# Editing a minibinder against an acylphosphatase

The target is an acylphosphatase from a Pseudonocardiales bacterium.

Target sequence: MGEHARLSAWVDGRVQGVGYRYWIRSRARDLGLRGSATNLPDGRVVVVVQGPRDACQSLLEAMDGDDAPGWVGRLVHTWGELAPEPDGFRVG

Starting binder: SIEKLSPEESAKRLKEVAKKYPAIIDKVENALKKLSGSEKAKEREVYAILDQELDKIVVPDEELDFLHPLAMGAVKRLSAQ

Here is the predicted structure of the unmutated complex.
């Protein structure tokens, strides 16, 4: 059933200034996930989400999919230990 | 959470958020009027505008739950044309 997980992903490509963070937020909210999507100074976006494992996996697939704005050149991800995560989804 | 609001409470919050960010909604509507393309292309345009405009100001996460459907509402209206 709902095994919970924490997913971190670093997304490289044309992903800043194109709506990628807000598109990811919308998908995460639909999936019931908590987390954040943040522009990094080097041009990447880092996405951290926590919630049901299958929902995190679904978001991971969407992050690299054809429906997202911009385009993804490289995505690196890791699964980590659960941590306190505020409700909602922050964009920074 | 937005999921716990009654339809009446949700409508009130939508009106409050719409009054607070009219420039963003106006920008979305004006851009969509000029854009030919699929509903998906119009949705991507809305996300791009949100990316541009929301970097300029601070919007609480709770208000984003209302601002998003306000902005996306224009896509449905203009896609019916």
């Amino acid at each position: 059933m709902g095994e919970h997980a924490r997913l971190s992903a670093w997304v490289d490509g044309r992903v800043q200034g194109v709506g990628y963070r807000y598109w990811i937020r919308s998908r995460a909210r639909d999936l019931g996930l908590r987390g954040s999507a943040t522009n990094l100074p080097d041009g990447r976006v880092v996405v951290v989400v926590q919630g049901p494992r299958d929902a995190c996996q679904s978001l991971l697939e969407a992050m690299d999919g054809d429906d997202a704005p911009g385009w993804v050149g490289r995505l690196v991800h890791t699964w980590g230990e659960l941590a306190p995560e505020p409700d909602g989804f922050r964009v920074g | 959470s937005i999921e716990k609001l009654s339809p009446e409470e949700s409508a009130k919050r939508l009106k409050e958020v719409a009054k607070k960010y009219p420039a963003i909604i106006d920008k979305v509507e004006n851009a969509l009027k000029k854009l030919s393309g699929s509903e998906k292309a119009k949705e991507r345009e809305v996300y791009a505008i949100l990316d541009q405009e929301l970097d300029k100001i601070v919007v609480p996460d709770e208000e984003l739950d209302f601002l998003h459907p306000l902005a996306m509402g224009a896509v449905k209206r203009l896609s019916a044309q």

Every structure and binding outcome described here was computed, and none was measured.

## Design 1: Y47→F and D65→A

In the predictions, Y47→F with D65→A seemed to diminish affinity sharply relative to the starting binder, the first parent. Binder Y47, on helix 3, had rested against target G19, Y22, W23 and S26 and hydrogen-bonded to S26. Binder D65, on helix 4, had formed salt bridges with target R25 and R29. The edits removed both the hydroxyl and the carboxylate, and the complex could no longer be modelled reliably. Either loss could have mattered, and neither edit was kept.

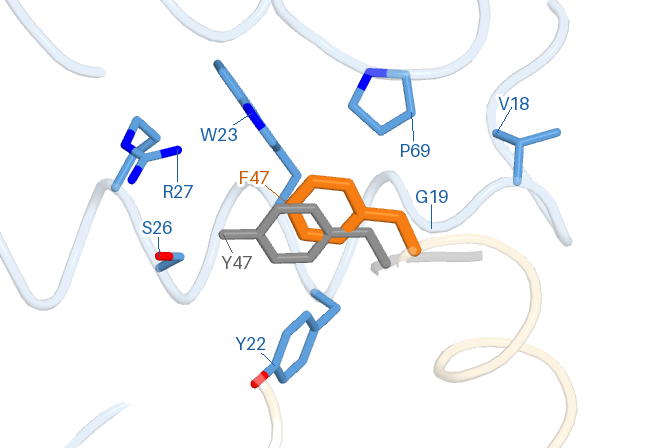
Binder Y47→F near target Y22, W23 and S26, with the old side chain gray, the new one orange and target residues blue. Dashes in these pictures mark polar contacts in a single prediction; a bond that most other predictions lack is treated as absent in the text.

## Design 2: R44→K and D51→N

With R44→K and D51→N, the binder likely ranked far below the parent. On helix 3, R44 had hydrogen-bonded to the backbone of target D66 and D67. Binder D51 had nestled against the target's G17–G19 loop and paired with target R21. Lysine offers fewer hydrogen-bond donors than arginine, and asparagine cannot form a salt bridge. No dependable pose emerged to tell these effects apart, and the parent stayed.

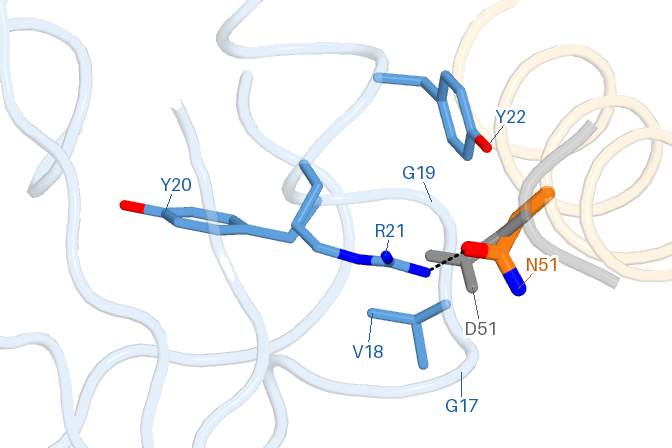
Binder D51→N beside target residues G17 through Y22.

## Design 3: L14→K

L14→K was expected to leave binding about as it was. This position, on binder helix 1, made no lasting contact with the target as either leucine or lysine, which probably explains why so different a side chain mattered so little. The edit was not carried forward.

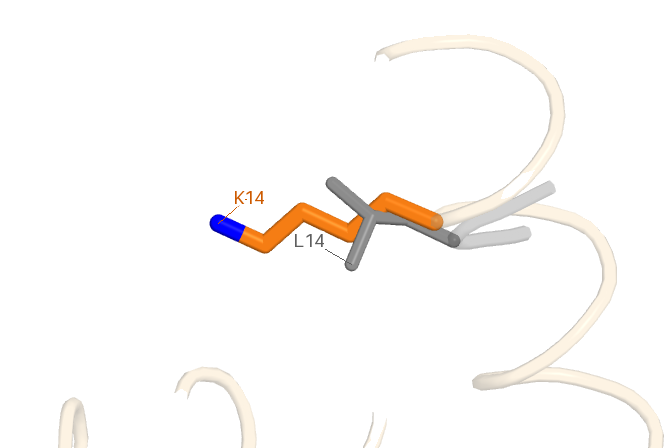
Binder L14→K, with no target residue close enough to be drawn.

## Design 4: D55→L and L64→F

Compared with the parent, D55→L and L64→F produced much looser predicted binding. Binder D55, on helix 3, had formed a salt bridge with target R21, which leucine cannot do. Binder L64, on helix 4, had leaned on target R25, where a rigid ring might fit less easily. The new pose was too uncertain to test either idea, and both edits were dropped.

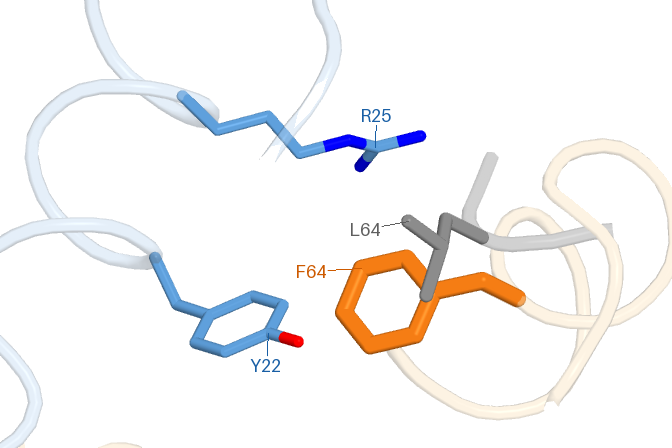
Binder L64→F near target Y22 and R25.

## Design 5: Y47→F and H68→M

For Y47→F with H68→M, the computed call was better. Binder F47 kept the ring's contacts with target G19, Y22, W23 and S26, but lost the hydrogen bond to S26. On helix 4, H68 had only grazed target S26, whereas M68 settled against target Y22 and R25. Methionine is flexible and nonpolar, a plausible match for an aromatic ring and the hydrocarbon stem of an arginine.

This design became the parent. Since F47 was tolerated here, it seems unlikely to have been the sole trouble in design 1.

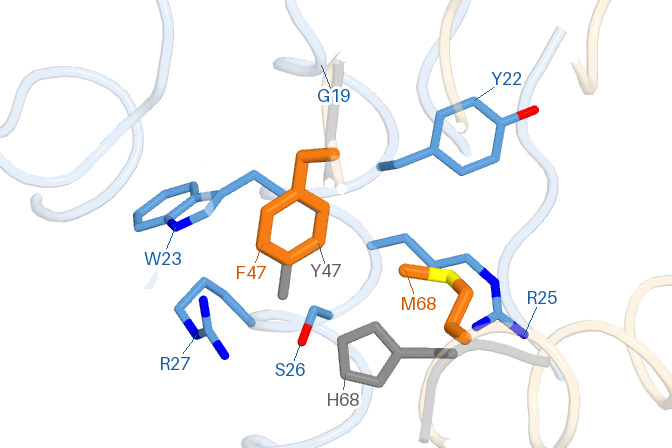
Binder Y47→F and H68→M around target Y22, W23, R25 and S26.

## Design 6: L54→Y

L54→Y seemed to cut predicted affinity severely. Leucine at this helix 3 position had sat against target Y22, but the larger tyrosine hardly reached it. Binder M68 also lost its hold on Y22, while binder L50 and L64 came into contact with that ring and binder D51 gained a hydrogen bond to the backbone of target V18. The reshuffling suggests that the extra bulk disturbed the fit around Y22. The parent kept L54.

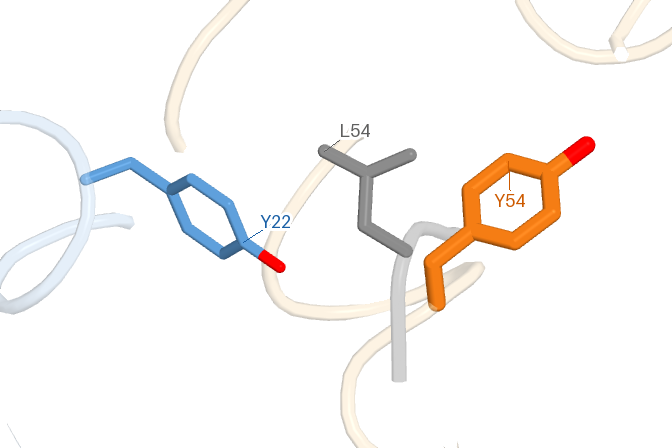
Binder L54→Y next to target Y22.

## Design 7: F47→Y

With F47→Y, the binder likely ranked above the parent. The ring touched the same target residues as before, and the restored hydroxyl again hydrogen-bonded to target S26, the simplest explanation for the gain. This design became the parent, differing from the start only by H68→M. Because tyrosine outperformed phenylalanine here, the advance in design 5 probably came from the methionine.

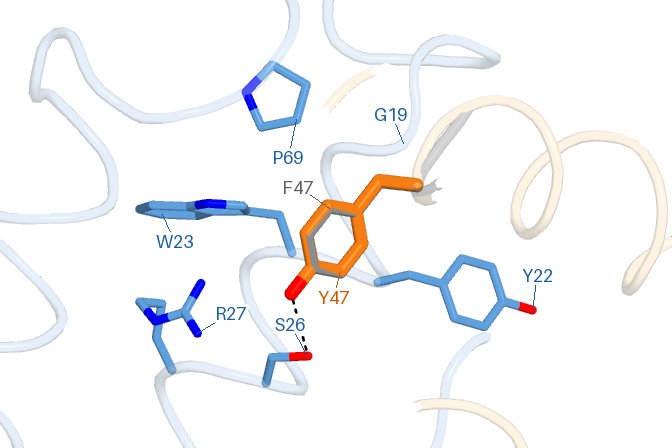
Binder F47→Y among target G19, Y22, W23 and S26.

## Design 8: A48→Q and L54→T

A48→Q together with L54→T was expected to weaken binding. On helix 3, A48 had only brushed target V18 and G19, while Q48 made firmer contact with V18. Binder T54 still touched target Y22 and added a hydrogen bond to it.

Other contacts appeared too, including one from binder Q52 to the backbone of target G17. But binder D61 lost its hydrogen bonds with target R25 and F89, and binder M68 left R25. The local gains may have cost helix 4 its seating, though neither edit could be singled out. Both were discarded.

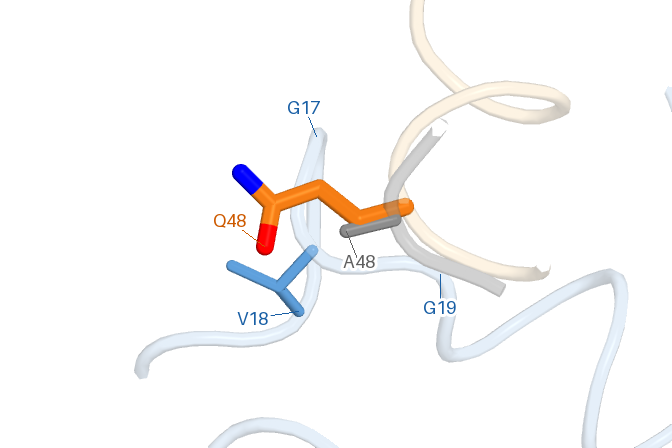
Binder A48→Q beside target G17, V18 and G19.

## Design 9: Y47→S

Y47→S produced looser modelled binding than the parent. Serine kept a hydroxyl, but on a side chain too short to stand in for tyrosine. It merely skimmed target V18, G19 and P69, giving up Y22, W23 and S26. Binder R44, D51 and M68 also lost contacts, and a new salt bridge from binder D61 to target R29 apparently did not compensate. The ring seemed to matter both for covering the target and for positioning the hydroxyl, and Y47 stayed.

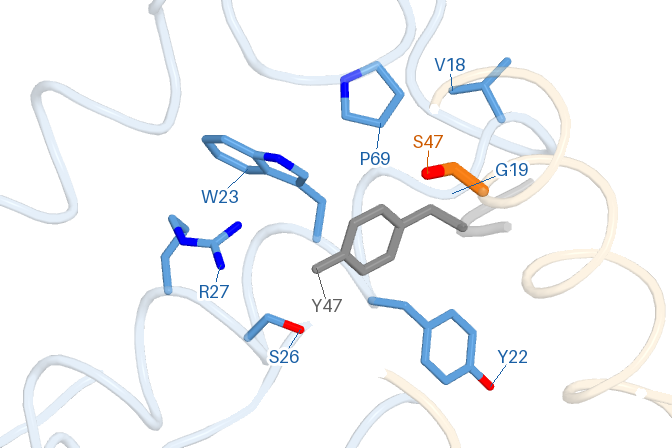
Binder Y47→S near target V18, G19, Y22, W23, S26 and P69.

## Design 10: D61→E and M68→Y

The prediction for D61→E with M68→Y was far worse. On helix 4, D61 had held target R25 through a salt bridge and a hydrogen bond from its own backbone. E61 still hydrogen-bonded to the backbone of target F89, but let go of R25. Binder Y68 lay against target S26, abandoning methionine's contacts with Y22 and R25. Both positions thus withdrew from the same arginine, a plausible cause that could not be pinned on one edit. Neither was kept.

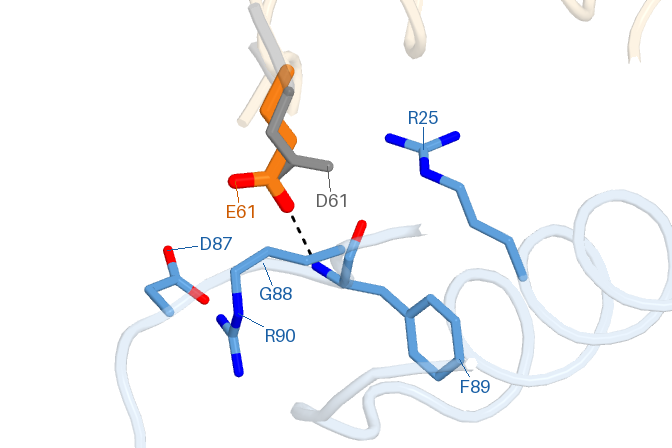
Binder D61→E near target R25, G88 and F89.

## Design 11: D51→E and D65→N

D51→E with D65→N seemed to enhance affinity in the predictions. Binder D51 had hydrogen-bonded to the backbone of target G19. The longer E51 reached the backbone of G17 and V18 as well, while keeping the salt bridge to target R21. In acylphosphatases this loop cradles phosphate, so it is a natural home for a carboxylate.

Binder N65 replaced the salt bridges to target R25 and R29 with hydrogen bonds and lay against R29. Binder D55 also gained a hydrogen bond to target Y22. The fuller fit in the loop is an appealing explanation, but the edits were not tried separately. Both passed into the new parent.

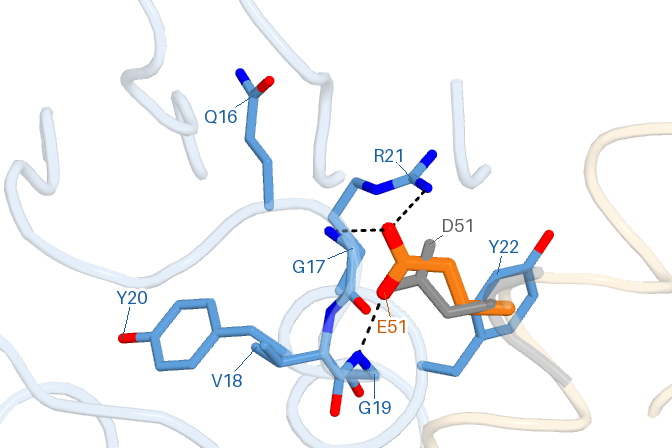
Binder D51→E against target G17, V18, G19, R21 and Y22.

## Design 12: R44→Y

With R44→Y, the binder likely ranked below the parent. Binder R44 had hydrogen-bonded to the backbone of target D66, D67 and A68 and touched P69. Tyrosine lay along the same loop and kept the bonds to D67 and A68, but lost D66. It also removed a positive charge beside an acidic stretch, which may have outweighed the added surface contact. R44 was retained.

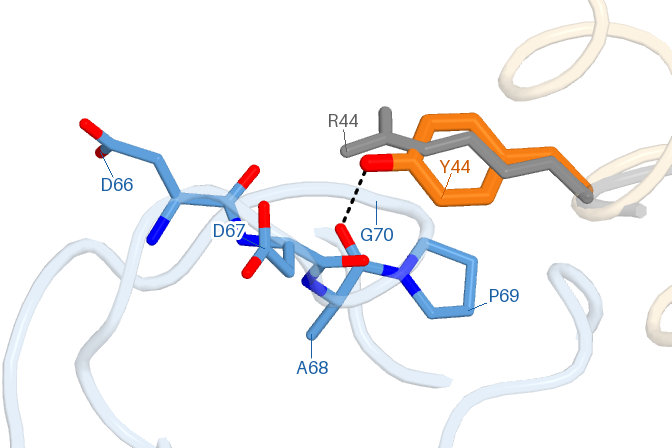
Binder R44→Y along the target loop from D66 to G70.

## Design 13: S1→K and D61→Y

S1→K and D61→Y were together expected to weaken binding. At the binder's N-terminus, the backbone of S1 had hydrogen-bonded to target D87, while K1 made no persistent contact. Binder Y61 stayed against target G88 and F89 and found a hydrogen bond to R29, but lost aspartate's links to target R25 and the F89 backbone. That echoed design 10, although a second edit again clouded the cause. The parent was unchanged.

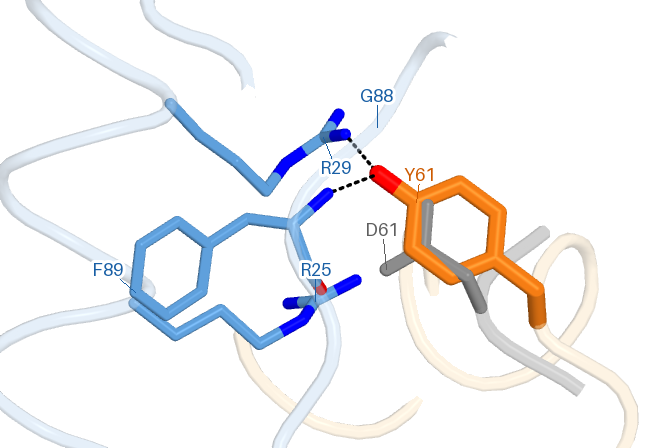
Binder D61→Y near target R25, R29, G88 and F89.

## Design 14: Y47→E

Against the parent, Y47→E produced far looser predicted binding, and the binder could not be placed with any certainty. The edit replaced the ring that had covered target G19, Y22, W23 and S26 with a charged group. Burying a carboxylate against that uncharged patch would be costly, which may be why glutamate fared even worse than serine. It was not kept.

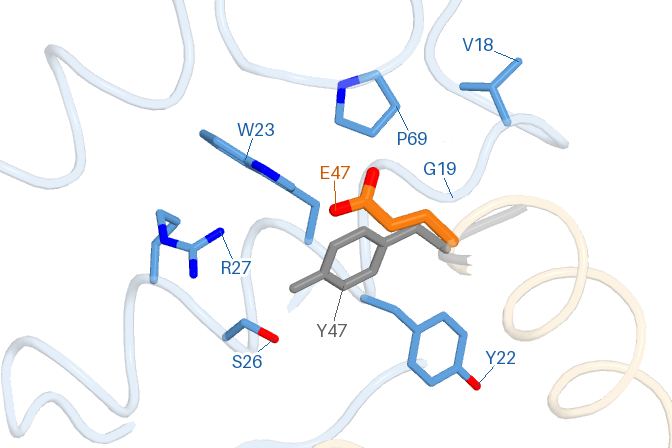
Binder Y47→E, laid onto the parent's pose, near target G19, Y22, W23 and S26.

## Design 15: N65→E

For N65→E, the computed call was worse. Binder N65 had hydrogen-bonded to target R25 and R29 and rested against R29. Glutamate formed salt bridges with both arginines but lost that close fit. Charge pairing alone would not explain the result, so the shorter side chain may simply have suited the spacing better. N65 stayed.

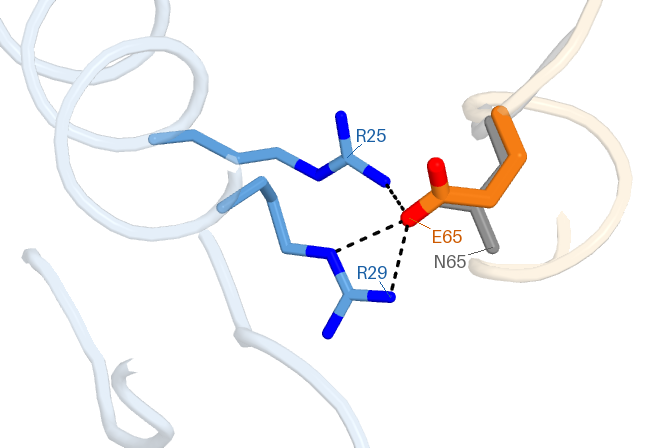
Binder N65→E facing target R25 and R29.

## Design 16: I2→L and L64→K

I2→L with L64→K seemed to leave predicted affinity roughly intact. Binder L2 lost the backbone hydrogen bond that I2 had made to target D87. Binder K64 kept leucine's contact with target R25 and added Y22, presumably through its hydrocarbon stem, while binder D61 no longer rested against target G88 and F89. The gains and losses may have cancelled, and the parent stood.

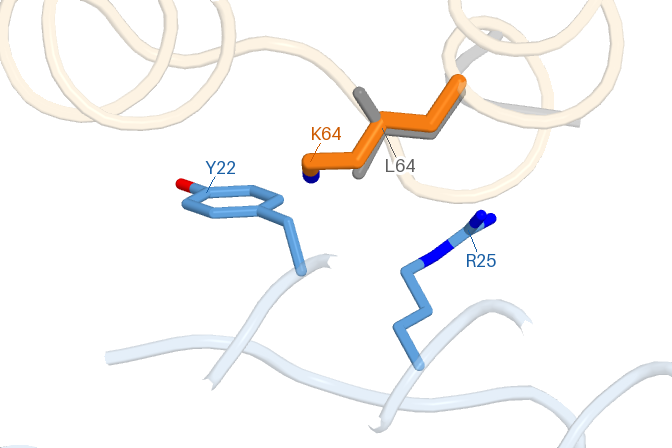
Binder L64→K beside target Y22 and R25.

## The final design

Design 11 was the best overall. It carried D51→E, D65→N and H68→M, and was predicted to bind far better than the starting binder, with a confidently modelled interface.

Final binder: SIEKLSPEESAKRLKEVAKKYPAIIDKVENALKKLSGSEKAKEREVYAILEQELDKIVVPDEELNFLMPLAMGAVKRLSAQ

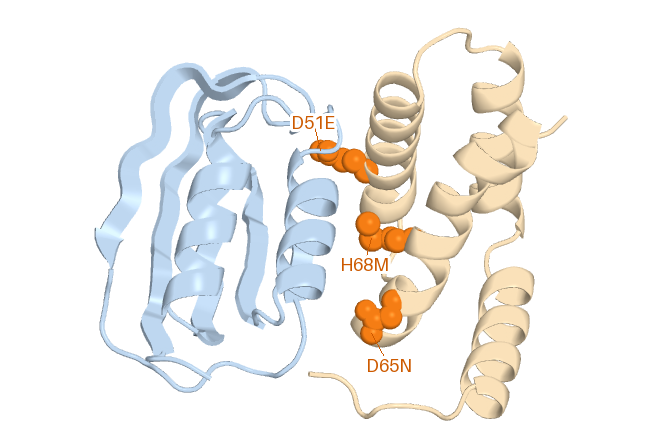
The whole final complex, with the target pale blue, the binder pale orange and the side chains that differ from the start as orange spheres.

## What this target wants from a binder

On binder helix 3, the predictions favored tyrosine at 47, with its ring against target Y22 and W23 and its hydroxyl at S26. They favored arginine at 44 for the target's D66–P69 loop, and leucine at 54 against target Y22. The best design also set glutamate at 51 into the target's G17–G19 loop, with D55 joining it at target R21 and K40 pairing with target D67.

On helix 4, the predictions favored side chains fitted around target R25: aspartate at 61, which also reached the target's F89 backbone, asparagine over glutamate at 65, and methionine at 68 to span target Y22 and R25. Leucine or lysine appeared workable at 64.

The edits to avoid, by these predictions, were a small or acidic residue at 47 and tyrosine at 44 or 54. Replacing D61, removing the charge at 51 or 55, and using alanine at 65 also looked risky, though each was tried only alongside another edit. New contacts, even salt bridges, tended not to help when they displaced the existing fit around target Y22, R25 and R29.